# Editing a nanobody against an Asp23 family protein

The target is an Asp23 family protein from Eubacteriales: MSNIDTSSGNIMIEDQVIVGYVTEEVQKIEGVSRMLSSISDSFSKNILGRDSGMNGVRITRDGNNITINIHIIVYYGINIPKISYEIQGAVKQTVEEYTGLTVDAVNIGIEGIDREK

The starting nanobody, numbered sequentially along its chain: QVQLQESGGGLVQAGGSLRLSCAASGRTFSINAMGWFRQAPGKEREFVATIWISVGVTYYTDSVKGRFTISRDNAKNTVYLQMNSLKPDDTAVYYCAASEDDDSGFGEESWYGYWGQGTQVTVSS

Folding the sequences together gives this model.
């Protein structure tokens, strides 16, 4: 008798779907100018080299546990601890809610400052 | 108040590595960010890197991206600067700095209220 049900399909969610959720949430946060994918000058310095972190997002998996690494450009003058807590919270909540995975960490690197003036 | 003590400077050949340490003491619970500046002879002091202590978020000046890594050990109230692929142009006195502010002036010296005495880094060709 098979023990597999439709909930097993959720375990096989592709990284590209997760990157999409992360990108949408990060772009909503006031103070974020853009994801690294729109600026390629820092792309080659990614820890995983040429990983397809084109959006500035890289997913690392350990079973149903994931770590999300996010690289952003922020506006000058914003409160870094405040937006970092907002990003980490929103990303963890959204990804866990839509995918059922466990988000162990959301790591943030600021790769540049957007000076509007 | 807060006292900062750098260590780990020295002489190293181009292409080599060095790790600086900055130990904070005193009322360290009020520190939101710690970072590094450097001053080469005859030049203005310039920003190198910063880390926000509570969230671990990092930022680097362009000339050191991919070569330098800032990290923290909150249990020891210590911040590190791992410097790899060193170049003669990295020769400078390196200063640890700390800020109690939480806005985004972190690239400017005036944002940092506490400073170490500096440690010399010399990169020979």
């Amino acid at each position: 008798m098979s023990n597999i049900d439709t909930s097993s399909g959720n375990i096989m969610i592709e990284d590209q779907v997760i990157v999409g959720y992360v990108t949408e949430e990060v772009q909503k946060i006031e103070g974020v100018s853009r994801m690294l994918s729109s600026i390629s000058d820092s792309f080659s310095k990614n820890i995983l080299g040429r990983d397809s972190g084109m959006n500035g997002v890289r997913i690392t998996r350990d079973g149903n546990n994931i770590t999300i690494n996010i690289h952003i450009i922020v506006y000058y003058g914003i409160n870094i601890p405040k937006i970092s807590y907002e990003i980490q919270g929103a990303v963890k909540q959204t990804v866990e809610e839509y995918t059922g995975l466990t988000v162990d960490a959301v790591n943030i690197g600021i790769e540049g400052i957007d000076r509007e003036k | 108040q807060v006292q900062l003590q750098e260590s780990g400077g020295g002489l190293v050949q181009a292409g080599g590595s060095l790790r600086l340490s900055c130990a904070a003491s005193g009322r360290t619970f009020s520190i939101n960010a710690m970072g590094w500046f450097r001053q080469a002879p005859g030049k203005e002091r310039e920003f190198v890197a910063t880390i926000w202590i509570s969230v671990g978020v990092t930022y680097y000046t362009d000339s050191v991206k991919g070569r330098f890594t800032i990290s923290r050990d909150n249990a020891k109230n210590t911040v590190y600067l791992q410097m790899n692929s060193l170049k003669p142009d990295d020769t400078a006195v390196y200063y640890c700095a700390a800020s109690e502010d939480d806005d985004s002036g972190f690239g400017e010296e005036s944002w940092y209220g506490y400073w170490g005495q500096g440690t010399q880094v010399t990169v020979s060709s």

All structures and binding effects here are computed, and none has been tested experimentally.

## CDR2 along the target's strand and helix

The first candidate carries Y59R in CDR2, replacing a tyrosine that rests on target I110 and I113. It is predicted to bind far worse, and no reliable complex emerges. A flexible, charged arginine is probably a poor substitute for a ring beside two isoleucines.

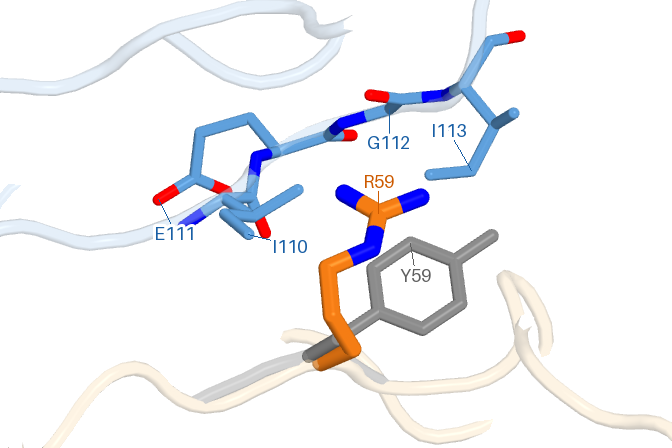
Y59R overlaid on the earlier pose near target I110 and I113, with the old side chain gray, the new one orange and target residues blue. Only one of the repeated predictions is pictured each time, with dashes for its possible hydrogen bonds; only those that persist from model to model count as bonds in the text.

Next comes V55R, where the binder's valine lies against S84 and Y85 of the target helix. The predicted effect is strongly negative. The nanobody has no settled placement, perhaps because arginine is too long and polar for this spot.

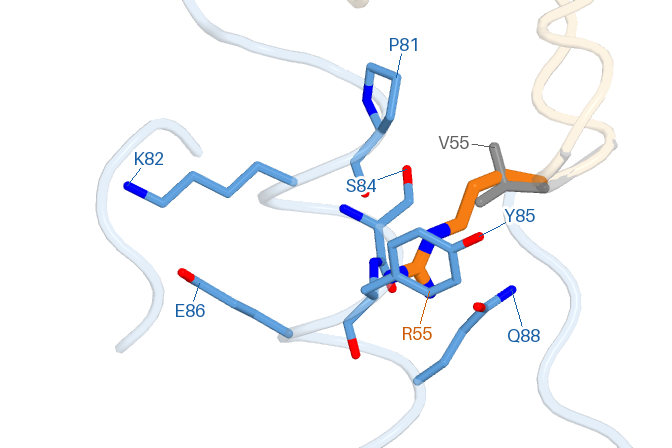
V55R overlaid on the earlier pose near target S84, Y85 and Q88.

V55T changes the same helix contact by swapping one methyl for a hydroxyl. Predicted affinity decreases sharply, again without a convincing pose. Since threonine nearly matches valine in shape, the two results suggest that nonpolar character matters here.

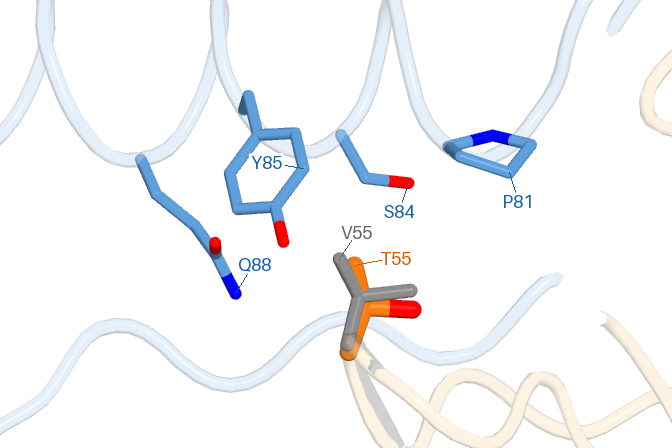
V55T overlaid on the earlier pose beside target S84 and Y85.

Another candidate combines W52F, I53W and V55T. Binder W52 covers target I80 and P81, binder I53 has no consistent partner, and binder V55 meets the helix. The modelled interface deteriorates severely, leaving the binding mode uncertain. V55T alone has a similar effect, so this says little about the other two edits.

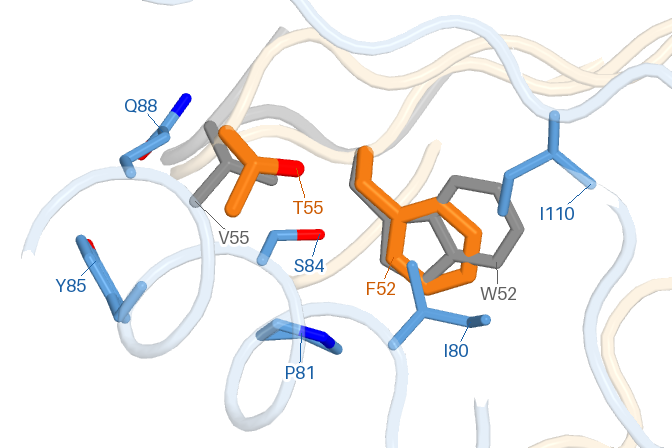
V55T and W52F overlaid on the earlier pose near target I80, P81, S84 and Y85.

## CDR3 and the target's loops

Still on the starting sequence, F106D replaces a CDR3 ring that touches target I80 and I113. The edit is predicted to be helpful, and this becomes the working design. The aspartate lies against target Y76 and R115, forming a salt bridge with the arginine. Binder D102 gains a backbone hydrogen bond with target I80 and contact with P81, which binder W52 loses, while binder D103 replaces S104 in packing against target G77. In this version of the loop, the new polar contacts seem to outweigh the lost ring.

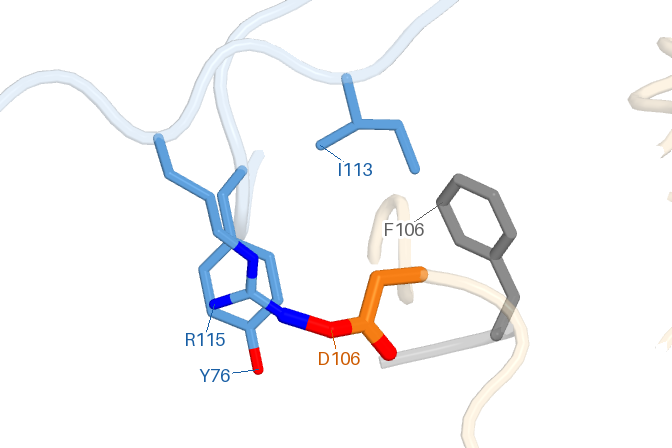
F106D with target Y76, I113 and R115, the old binder overlaid on the new pose.

D102T, S104K and G105I arrive together. Binder D102 hydrogen-bonds to target N79 and I80 and touches P81. Binder S104 bonds to the backbone of target Y75, G77 and I78, while binder G105 only grazes the target. Predicted affinity decreases, so the edits are dropped. The new isoleucine reaches target I110 and I113, but the threonine loses the N79 bond and the lysine merely brushes Y76. The added packing apparently cannot repay the missing hydrogen bonds, though no edit is isolated.

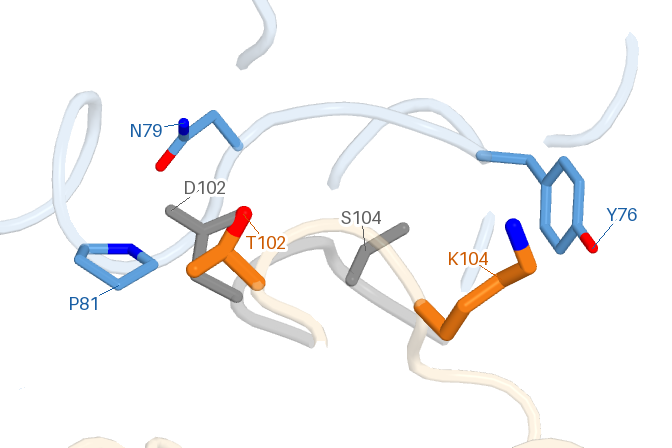
S104K and D102T with target Y76, N79 and P81, the old binder overlaid on the new pose.

Y59H, S104A and G105L alter the binder's tyrosine on target I110 and I113, its backbone-bonding serine and the neighbouring glycine. The combination is predicted to be very harmful. With no dependable pose, contacts cannot show which edit is responsible.

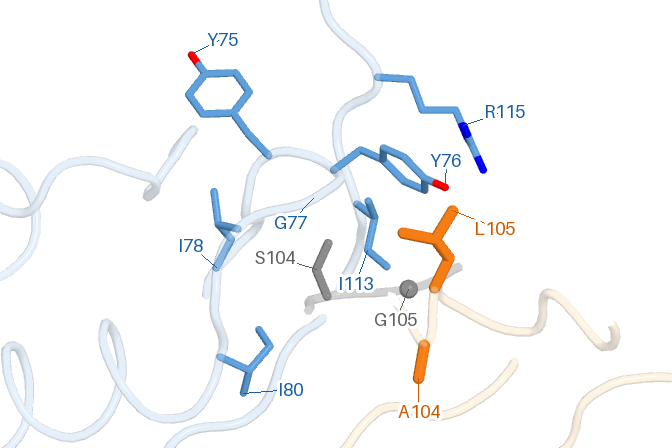
S104A and G105L overlaid on the earlier pose near target Y75, G77, I78 and I113.

S104T alone adds a methyl to the serine that bonds to the target's Y75–I78 loop and touches I80. This candidate is predicted to bind much worse and cannot be placed reliably. The hydroxyl survives, so the likely difficulty is fitting a branched side chain into CDR3 as it is currently arranged.

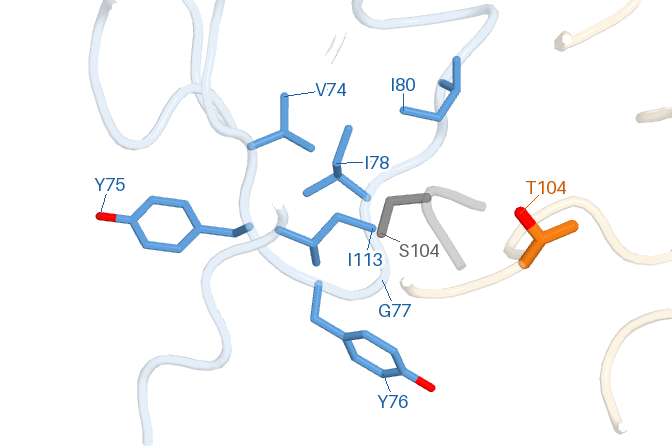
S104T overlaid on the earlier pose near target Y75, G77, I78 and I80.

## Both binder loops around target I80

In CDR2, V57I lengthens a valine nestled among target I80, I108 and I110. The modelled interface deteriorates greatly, and no clear binding mode remains. Although these neighbours are hydrophobic, there may be no room for another carbon.

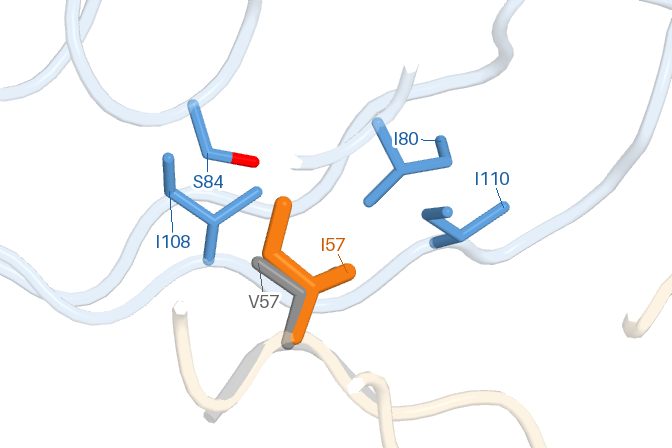
V57I overlaid on the earlier pose among target I80, S84, I108 and I110.

S104Y puts a large ring in place of the serine bonded to target Y75, G77 and I78. Its predicted effect is strongly negative. The tyrosine makes backbone-to-backbone bonds with target G77 and I78, but the serine's side-chain bonds disappear and binder D102 loses contact with target P81. A hydroxyl so far from the main chain probably cannot serve the same partners.

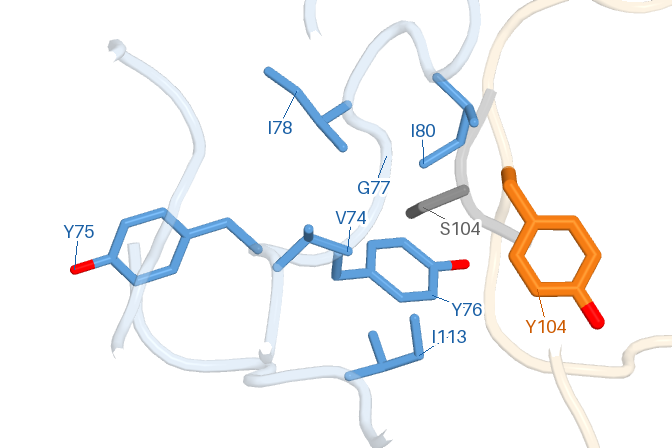
S104Y beside target Y75, G77, I78 and I80.

D106W replaces the aspartate that touches target Y76 and pairs with R115. Predicted affinity decreases steeply. Tryptophan spreads over target V74, I80, I110 and I113, yet the salt bridge goes, as does binder D102's backbone bond with target I80. The bulky ring may displace the rest of CDR3, so covering more hydrophobic surface need not pay.

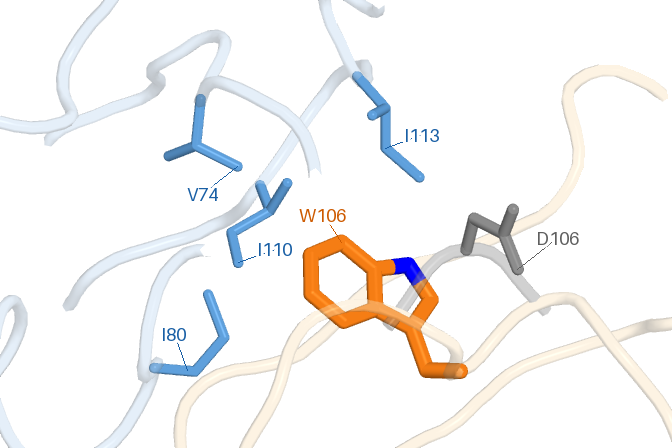
D106W with target V74, I80, I110 and I113, the old binder overlaid on the new pose.

V57T introduces a hydroxyl where the valine meets target I80, I108 and I110. The modelled interface improves, and V57T joins F106D in the working design. Threonine keeps all three contacts and hydrogen-bonds to target S84. The binder's backbone also gains bonds from T58 to target I108 and from V55 to target Q88, although V55 leaves target Y85. Unlike isoleucine, threonine preserves valine's size, which probably lets it fit while satisfying a polar neighbour.

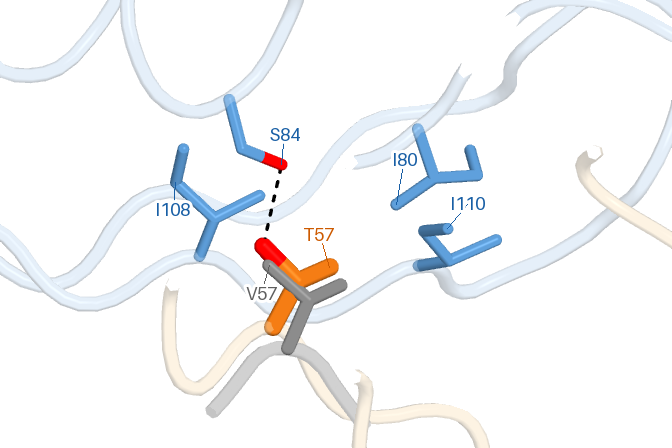
V57T among target I80, S84, I108 and I110.

W52F, now by itself, shrinks the binder ring lying across target I80, P81 and I110. It is predicted to be highly harmful and yields no trustworthy complex. Phenylalanine may be too small to span this patch.

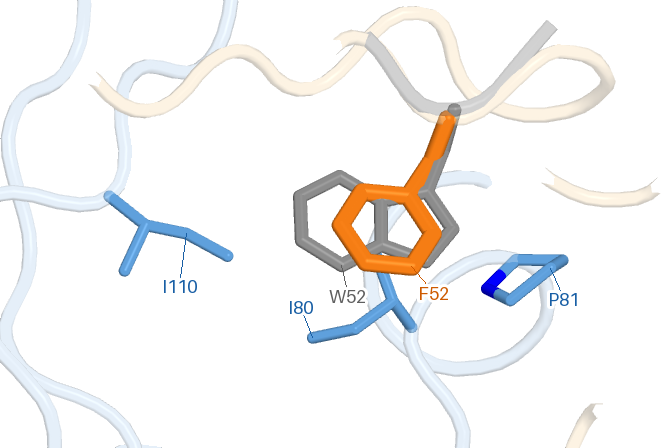
W52F overlaid on the earlier pose near target I80, P81 and I110.

## The surface around target N79 and I113

S104T, D106F and G107L are made together. Binder S104 bonds to the target's Y75–I78 backbone, binder D106 contacts target Y76 and R115, and binder G107 has no regular partner. The candidate is predicted to bind better and becomes the working design.

Binder T104 now nestles against target Y76, G77, I80 and I113 and hydrogen-bonds to the G77 backbone. Binder F106 returns to target I80 and I113, while L107 finds no lasting contact. Binder V55 regains target Y85, and binder T57 loses target I80. Given the steep predicted cost of S104T alone, threonine's fit appears to depend on its surroundings. The loop may settle differently with all three edits, but none can take individual credit.

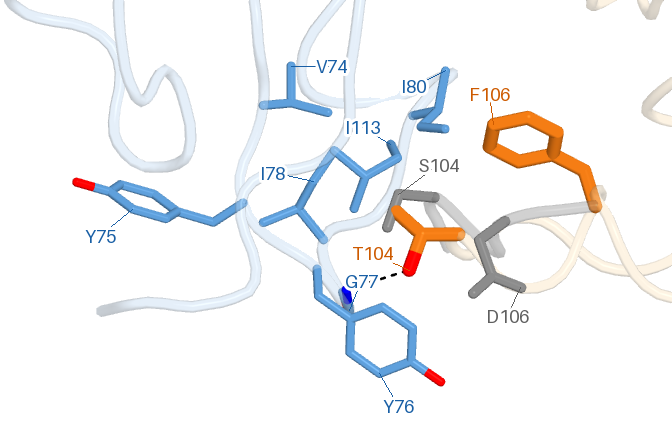
S104T and D106F beside target Y76, G77, I80 and I113.

Y59S, D102V and F106P change, respectively, the binder's contacts with target I110, with N79 through P81, and with I80 and I113. The predicted effect is negative, and the edits are not kept. Serine bonds to the target I110 backbone, but valine retains only packing against N79 and proline has no stable partner. Losing two rings and the aspartate's hydrogen bonds plausibly costs more than the new bond returns.

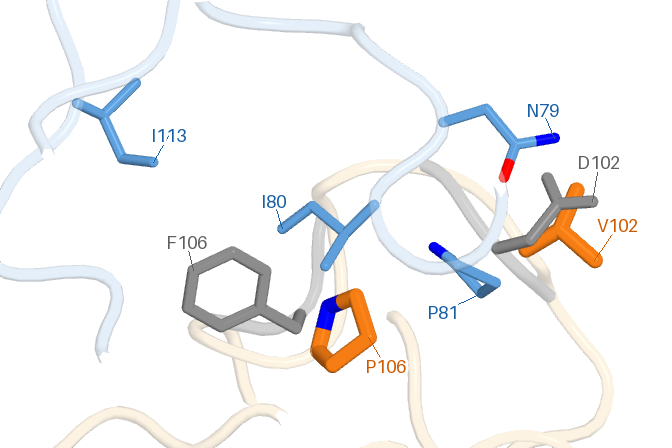
D102V and F106P near target N79, I80, P81 and I113.

## What the target wants from a binder

The best design carries V57T, S104T and G107L, with position 106 back at phenylalanine. It has a confidently modelled interface and is predicted to bind far better than the start.

Its sequence: QVQLQESGGGLVQAGGSLRLSCAASGRTFSINAMGWFRQAPGKEREFVATIWISVGTTYYTDSVKGRFTISRDNAKNTVYLQMNSLKPDDTAVYYCAASEDDDTGFLEESWYGYWGQGTQVTVSS

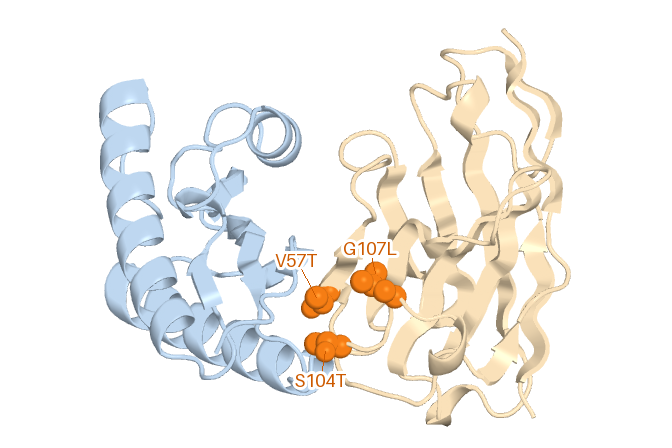
The whole final complex, with the target pale blue, the binder pale orange and side chains that differ from the start as orange spheres.

In CDR2, the predictions favor tryptophan at 52 over target I80 and P81, a small nonpolar valine at 55 against the helix, and tyrosine at 59 on target I110. At 57 they favor threonine, compact enough to sit by target I108 and I110 while bonding to S84. Binder T58 pairs its backbone with the target strand, and framework K65 forms a salt bridge with target E111, though neither is tested by an edit.

In CDR3, they favor keeping D102 bonded to target N79 and I80, with a small hydroxyl-bearing residue at 104 near target G77. Binder positions 104 and 106 are best chosen together: serine works with a salt-bridging aspartate, whereas threonine works alongside F106 and L107.

The predictions argue against arginine at binder 55 or 59, threonine at 55, a smaller ring at 52, extra bulk at 57, large side chains at 104 and tryptophan at 106. They also discourage adding hydrophobic contact at the expense of the existing hydrogen-bond network.